Substitutions in an antibody Fv directed at a DUF2283 protein

An arginine on a helix of the target, a DUF2283 domain-containing protein from a Dehalococcoidia bacterium, meets both chains of the starting antibody Fv. Around it lie hydrophobic side chains and a loop containing glycine and proline. All structures and binding changes described here come from computation, not experiment.

Target sequence: MQDQRAEYDEARDRLYVQLLDESVDNTVALDDRRSVDYTADGRIVGVQFAKPFAGGINLSGIPLARVVGALILQSGHKFRMVE

Starting Fv: VH: QVQLPESGPRLVKPSETLSLTCSVSGESINSLFNFWTWIRQHPGKGLEWIGNIFGAELTGYSPSLKTRLTISIDTSKNQFYLRLNSATAADTAVYYCARNKIGLGSRELRPTYTDVWGQGTTVTVSS VL: DIVMTQSPLSLPVTPGEPASISCRSSQSLQLDPDFDELDWYLQKPGQSPQLLIYLASNRASGVPDRFSGSGSGTYFTLKISRVEAEDVGVYYCMQSSFFRDTFGQGTKVEIK

The two are predicted to dock like this:
Amino acid sequence: MQDQRAEYDEARDRLYVQLLDESVDNTVALDDRRSVDYTADGRIVGVQFAKPFAGGINLSGIPLARVVGALILQSGHKFRMVE
Amino acid sequence: QVQLPESGPRLVKPSETLSLTCSVSGESINSLFNFWTWIRQHPGKGLEWIGNIFGAELTGYSPSLKTRLTISIDTSKNQFYLRLNSATAADTAVYYCARNKIGLGSRELRPTYTDVWGQGTTVTVSS
Amino acid sequence: DIVMTQSPLSLPVTPGEPASISCRSSQSLQLDPDFDELDWYLQKPGQSPQLLIYLASNRASGVPDRFSGSGSGTYFTLKISRVEAEDVGVYYCMQSSFFRDTFGQGTKVEIK
């Protein structure tokens, strides 16, 4: 079972990086382009990036950022990395 | 067992580019589980993270060095590199390469930790 | 950036006695309920740093059991139950939670 992956919705220019296959209890916005989903007990389910093709991917301040970045690269989707 | 010897010139003139090589042995540098890292230590001071690279494309750089810094990989040689342009005396330090390991598996992905260090190489920037 | 603050910066010890080093982060390092991304390193005189403790409390391979790590959130402790002469050096804490790593200032442990 592949619980961890990056999935890109090209039509909407949205990227979701899933870390767990669990129910989302709540979502915390880091800014207008980045949000983090959590389980009820505080485990990270995934990270959403708005408009990653148009605006690039900023990993600064993302929890587990190296894992998130690695999953994006392993997906084969190409984005600019920004700060 | 993984080893990370650093190499490069030990004396660099001001304004020139500081260039170092880390040769990775015992493991492929193209691993999907490791960030390859540079760290330095100024004389008599503590450790300073410089930056890292995952694959050929994902780099993280220290903000204070970012404008002068390039980290790159050559998978055919199993090496990664540090280039720091416009060197000054403030860049005099011992430079270490290191492996930052990523936990992956059927369980929740785990965070990273730096588990293997090179021996370090001293670079002096002096006229 | 996350600031890591160690205390004390200098720790003279008597062999056979316990030692304790603290590390405080400017932000919580607990990104998962089960672990904190806080590591400890020892740099012995004339050597490169070596991993001692990872994820706040896990001993790295080959590290003697007199070393232990504890803590969570913003406050962490490294303890040596009985200091030996080979334990001298500079101890660093490091966080790796948010893409860019930061080290504490180091704690120099030396035999008195």
């Amino acid at each position: 079972m592949q619980d961890q992956r990056a999935e890109y919705d090209e039509a909407r220019d949205r990227l979701y990086v899933q870390l767990l296959d669990e129910s989302v209890d709540n979502t915390v916005a880091l800014d207008d382009r980045r949000s983090v989903d959590y389980t009820a007990d505080g485990r990270i389910v995934g990270v959403q990036f708005a408009k990653p093709f148009a605006g690039g991917i900023n990993l600064s301040g993302i929890p587990l950022a190296r894992v998130v970045g690695a999953l994006i690269l392993q997906s084969g989707h190409k984005f600019r990395m920004v700060e | 067992q993984v080893q990370l010897p650093e190499s490069g010139p030990r004396l660099v003139k001001p304004s020139e580019t500081l260039s170092l090589t880390c040769s990775v042995s015992g493991e492929s540098i193209n691993s999907l589980f490791n960030f390859w890292t540079w760290i330095r230590q100024h004389p008599g001071k503590g450790l300073e993270w410089i930056g890292n690279i995952f694959g050929a494309e994902l780099t993280g750089y220290s903000p204070s060095l970012k404008t002068r810094l390039t980290i790159s990989i050559d998978t055919s040689k199993n090496q990664f590199y540090l280039r720091l342009n416009s060197a000054t005396a403030a860049d005099t330090a011992v430079y270490y390469c290191a492996r930052n390991k990523i936990g992956l598996g059927s369980r929740e992905l785990r965070p990273t930790y730096t588990d293997v260090w090179g021996q370090g190489t001293t670079v002096t920037v002096s006229s | 950036d996350i600031v890591m603050t160690q205390s004390p910066l200098s720790l003279p010890v008597t062999p056979g006695e316990p030692a304790s080093i603290s590390c405080r982060s400017s932000q919580s390092l607990q990104l998962d309920p089960d672990f904190d991304e806080l590591d400890w390193y020892l740099q012995k005189p004339g050597q490169s740093p070596q991993l001692l403790i990872y994820l706040a409390s896990n001993r790295a391979s080959g590290v003697p059991d007199r070393f232990s790590g504890s803590g969570s959130g913003t406050y962490f402790t490294l303890k040596i139950s009985r200091v030996e002469a080979e334990d001298v050096g500079v101890y660093y804490c490091m966080q790796s939670s948010f893409f860019r790593d930061t080290f504490g200032q180091g704690t120099k442990v030396e035999i008195k």

The prefixes H: and L: mark the binder's heavy and light chains, and unprefixed residues, such as that arginine, Arg66, are the target's. Numbering is sequential along each chain rather than by an antibody convention. Each trial is compared with the parent sequence, the best design up to that point.

1. H:T112D, in CDR-H3, gives a large predicted gain in binding. Threonine merely rests against Arg66, whereas aspartate forms a salt bridge with it, and this charge pairing probably drives the gain. H:Asn52 and H:Ile102 also engage Arg66, and the H:Gly105 backbone hydrogen-bonds to Gln4. The substitution is carried forward.

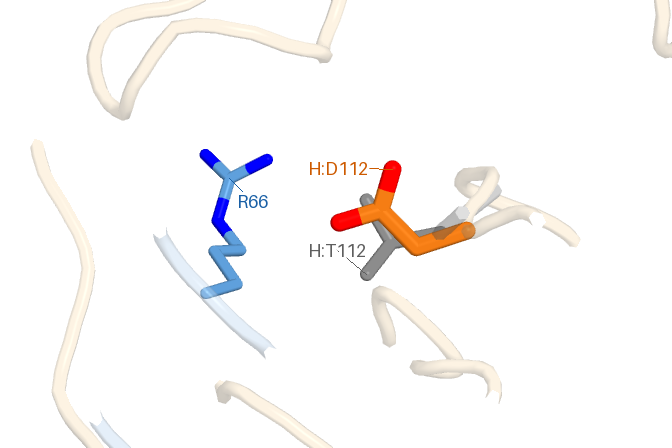
H:T112D beside Arg66, with the old side chain in gray, the new in orange and the target in blue. In every panel, a dashed line is a polar contact in that particular model; the text goes by what most predictions agree on, which may be fewer bonds.

2. H:F35Y, H:D112Y and L:S97L together produce a large predicted loss. H:Tyr35 adds a hydrogen bond to the Arg66 backbone, but H:Tyr112 trades the salt bridge for simple contact, and L:Leu97 keeps its backbone bond to Leu64 while losing that to Ala65. The missing charge is a plausible cause, though not isolated. The parent stands.

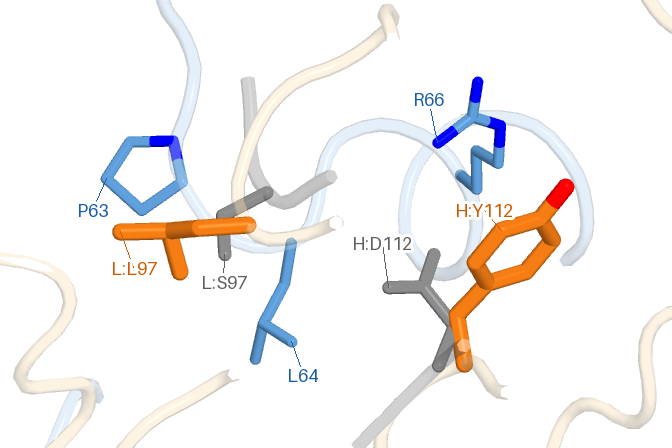
L:S97L and H:D112Y with Pro63, Leu64 and Arg66.

3. With H:F54Y and H:R110Y, a gain is predicted. In CDR-H2, H:Tyr54 preserves the ring's contact with Ala70 and Leu73 and adds a hydrogen bond to Gln74, suiting a partly polar helix face. In CDR-H3, H:Arg110 only grazes Leu64, and its replacement has no stable contact. The new bond may explain the result, but the substitutions are not separated. Both are kept.

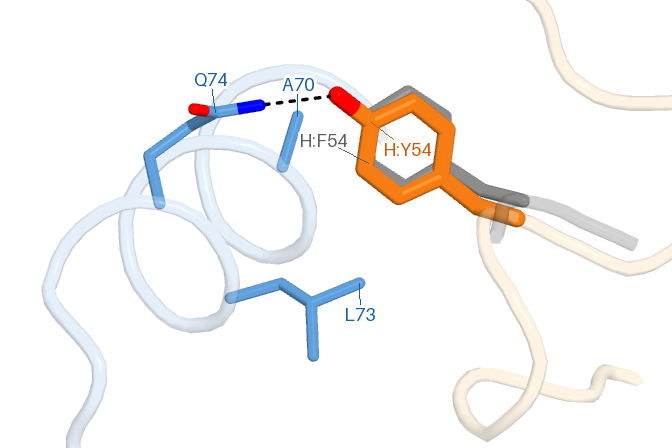
H:F54Y with Ala70, Leu73 and Gln74.

4. L:L31S, in CDR-L1, leads to a predicted loss. Leucine lies against Pro63 and Leu64, which the small, polar serine only skims. Backbone hydrogen bonds from CDR-L3 to Gly61, Leu64 and Arg66 also disappear, suggesting that hydrophobic contact here steadies the neighbouring loop. Leucine stays.

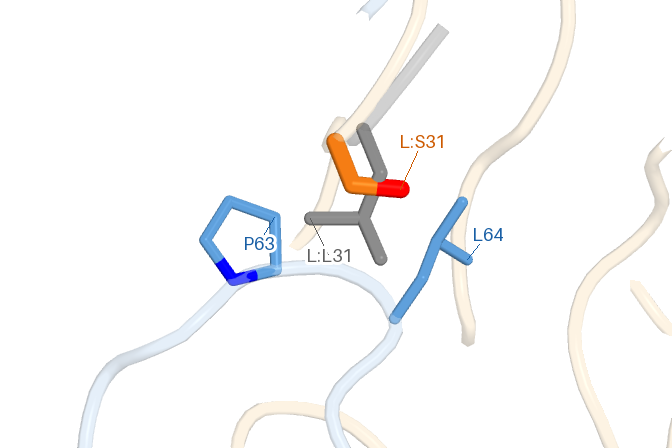
L:L31S with Pro63 and Leu64.

5. A predicted loss follows L:F98L, in CDR-L3. Phenylalanine covers Gly61, Ile62 and Pro63 and makes a backbone hydrogen bond with Gly61; leucine retains only side-chain contact with Gly61. A flat ring seems to fit this stretch better than a branched chain. The parent is unchanged.

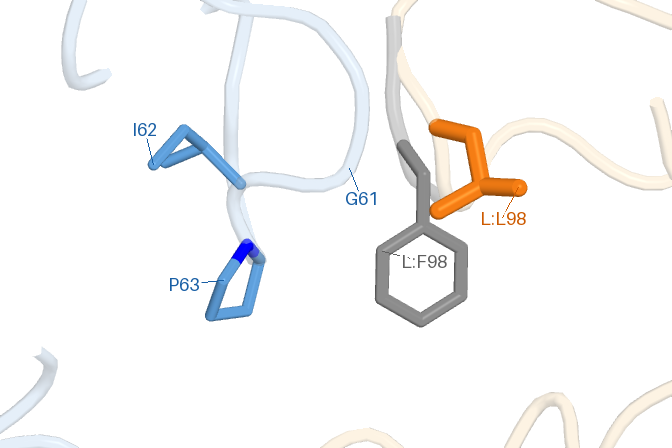
L:F98L with Gly61, Ile62 and Pro63.

6. H:N52D, in CDR-H2, registers a predicted loss. The hydrogen bond to Arg66 becomes a salt bridge, but L:Phe98 and L:Phe99 lose backbone bonds to the target. Arg66 already has acidic partners in H:Asp112 and L:Asp101, so another may crowd negative charge around it. Asparagine is retained.

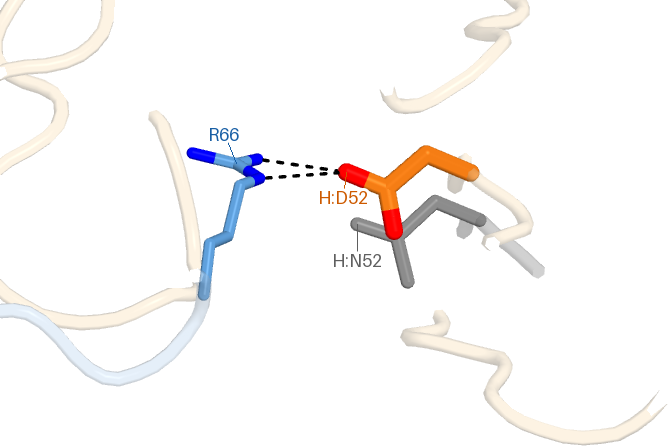
H:N52D with Arg66.

7. L:L31V leaves predicted binding essentially unchanged. Like leucine, valine contacts Pro63 and Leu64, while H:Tyr110 now reaches Gln4 and Leu64. Given the serine result, hydrophobic character appears to matter more here than exact length. Valine is not adopted.

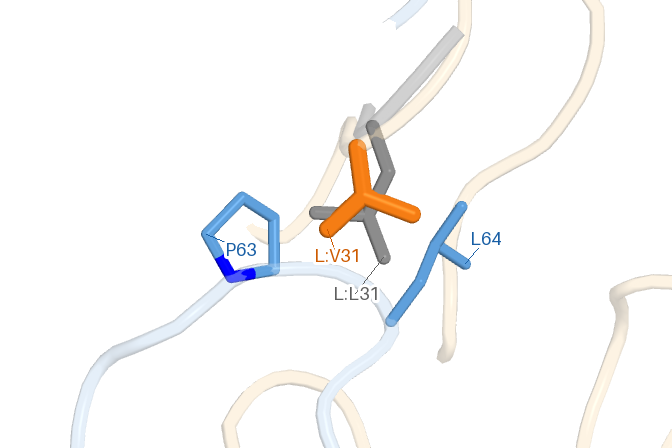
L:L31V with Pro63 and Leu64.

8. The combination of H:P111V, L:F98Y and L:F99D makes little predicted difference. H:Val111 gains contact with Leu64, and L:Tyr98 covers the same three residues as phenylalanine, without the backbone bond. L:Asp99 largely gives up the ring's contacts with Leu59, Ala65 and Arg66, and L:Arg100 loses Ser60 and Glu83. Gains and losses may cancel, and none of the substitutions is kept.

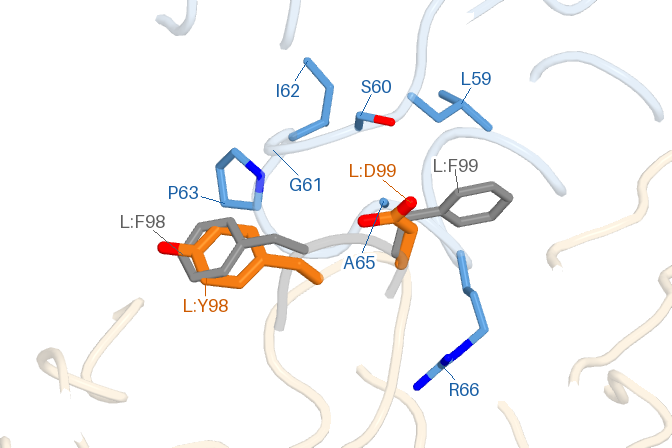
L:F98Y and L:F99D with Leu59 to Pro63, Ala65 and Arg66.

9. H:E108N, in CDR-H3, is predicted to be neutral. Neither side chain has a lasting target contact, which probably makes the charge dispensable, and shifts in contacts elsewhere bring no net benefit. The parent continues unaltered.

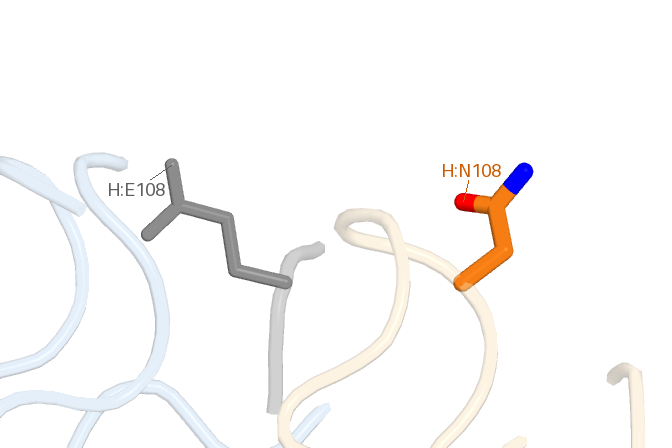
H:E108N, with the old binder overlaid on the new pose and no target residue near enough to draw.

10. H:T114M, L:F98Y and L:F99W yield a predicted gain. H:Met114, like threonine, makes no stable target contact, and L:Tyr98 again spans Gly61 to Pro63. The larger ring of L:Trp99 adds Ser60 to its contacts with Leu59, Ala65 and Arg66, although the backbone bond to Arg66 goes. H:Arg107 gains a salt bridge with Asp3, and H:Tyr110 engages Gln4 and Leu64. Broader aromatic coverage may help, but credit cannot be divided. All three enter the parent sequence.

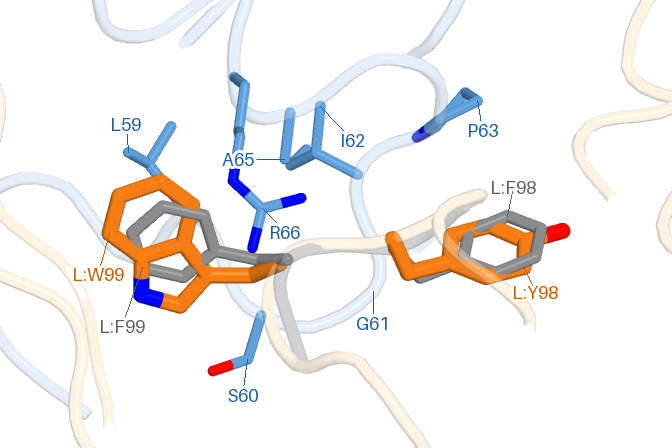
L:F98Y and L:F99W with Leu59 to Pro63, Ala65 and Arg66.

11. For H:I102Q, L:L31V and L:W99D, the predicted loss is large. H:Gln102 contacts Val67 as well as Arg66, and L:Val31 holds leucine's contacts, but L:Asp99 hardly reaches the surface that tryptophan covers. H:Tyr54 also loses its bond to Gln74. Removing the ring may contribute, yet the same aspartate is tolerated in trial 8, so its cost may depend on context. The set is discarded.

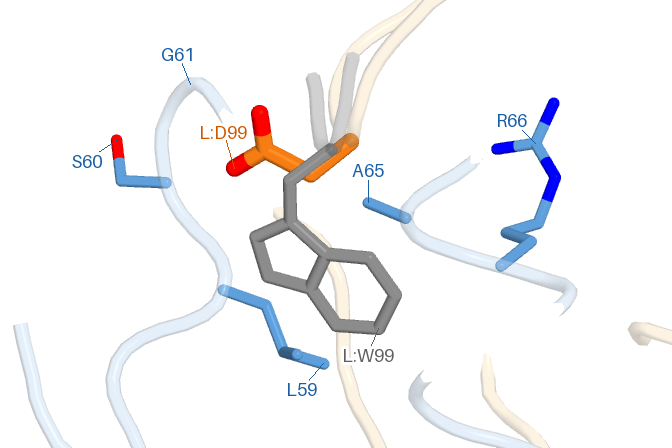
L:W99D with Leu59, Ser60, Gly61, Ala65 and Arg66.

12. H:D112E brings no appreciable predicted change. Glutamate preserves the salt bridge and also lies along Arg66, which suggests that the charge counts for more than the length of the side chain. Aspartate remains.

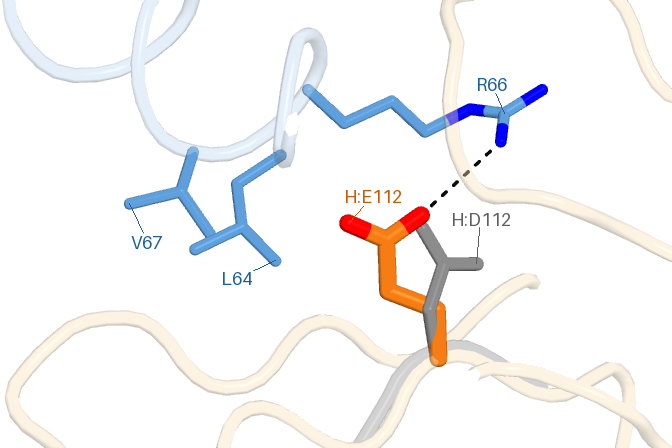
H:D112E with Leu64, Arg66 and Val67.

13. H:I102L, H:Y110M and L:S96N result in a predicted loss. H:Leu102 still contacts Arg66, and L:Asn96 is as marginal as serine. The clearest difference is at H:Tyr110, which in this parent hydrogen-bonds to Gln4 and rests on Leu19, Leu64 and Val67; methionine only brushes Val67. This is the likeliest cause, and the parent is retained.

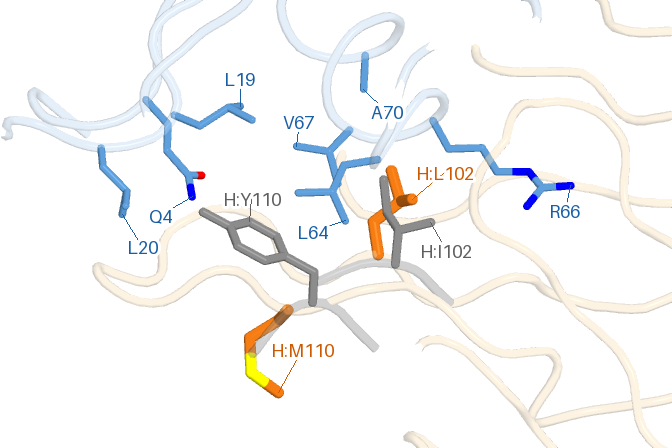
H:Y110M and H:I102L with Gln4, Leu19, Leu20, Leu64, Arg66, Val67 and Ala70.

14. A large loss is predicted for H:N52K, H:S106R and H:Y110F. H:Lys52 replaces a hydrogen bond with a positive charge near Arg66, where repulsion is expected. H:Arg106 loses serine's backbone bond to Gln4. H:Phe110, lacking the hydroxyl, loses both the Gln4 bond and most of tyrosine's hydrophobic contact. Any of these could contribute, and none is kept.

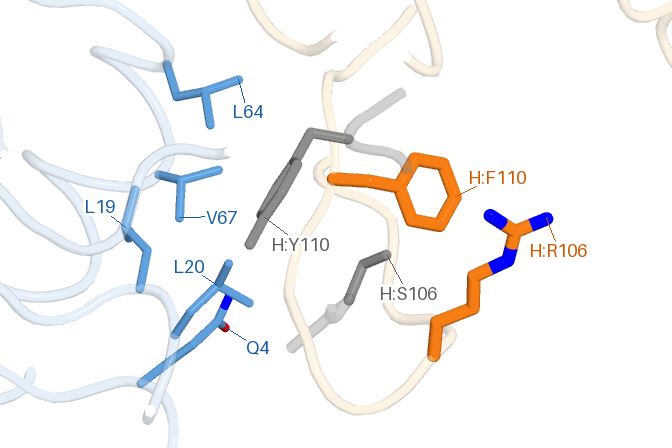
H:Y110F and H:S106R with Gln4, Leu19, Leu20, Leu64 and Val67.

15. H:L104F with H:D112A incurs a large predicted loss. H:Phe104 keeps Leu71 but exchanges Met1 for Val67, and nearby CDR-H3 bonds to Asp3 and Gln4 break. H:Ala112 cannot form the salt bridge with Arg66. As in trial 2, removing this acid accompanies a large loss, though the bulkier ring may share responsibility. The parent stands.

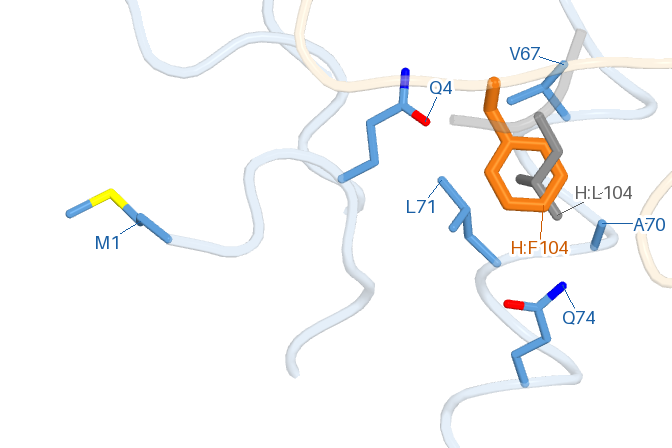
H:L104F with Met1, Gln4, Val67, Ala70, Leu71 and Gln74.

16. H:G55M, in CDR-H2, leaves the prediction about level. Methionine makes hydrophobic contact with Leu73, which glycine scarcely reaches. The contacts do not explain why this brings no benefit, and glycine is kept.

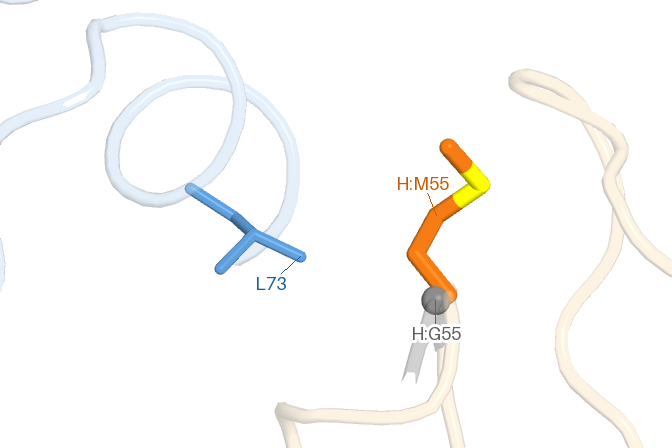
H:G55M with Leu73.

The best design overall is that of trial 10, carrying H:F54Y, H:R110Y, H:T112D, H:T114M, L:F98Y and L:F99W. It shows a large predicted gain over the start, and its interface is modelled with confidence.

Final Fv: VH: QVQLPESGPRLVKPSETLSLTCSVSGESINSLFNFWTWIRQHPGKGLEWIGNIYGAELTGYSPSLKTRLTISIDTSKNQFYLRLNSATAADTAVYYCARNKIGLGSRELYPDYMDVWGQGTTVTVSS VL: DIVMTQSPLSLPVTPGEPASISCRSSQSLQLDPDFDELDWYLQKPGQSPQLLIYLASNRASGVPDRFSGSGSGTYFTLKISRVEAEDVGVYYCMQSSYWRDTFGQGTKVEIK

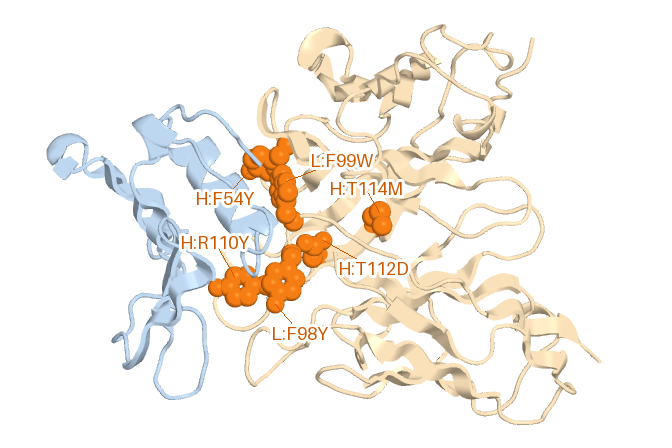
The final complex, with the target in pale blue, the binder in pale orange and the side chains that differ from the start as orange spheres.

Against this target, the predictions most clearly favor an acid, aspartate or glutamate, at H:112 to pair with Arg66, with a neutral hydrogen-bonding asparagine at H:52. Along the Gly61 to Leu64 loop, they favor a hydrophobic side chain at L:31 and an aromatic ring at L:98. Support is less direct, coming from combined substitutions, for tryptophan at L:99 over Leu59 and Ala65, and for tyrosines at H:54 and H:110, which join hydrophobic contact to hydrogen bonds with Gln74 and Gln4. The changes tried at H:55 and H:108 offer no predicted advantage. The predictions argue against removing the acid at H:112, placing either charge at H:52, making L:31 small and polar, or replacing the ring at L:98 with leucine, and more tentatively against giving up the tyrosine at H:110.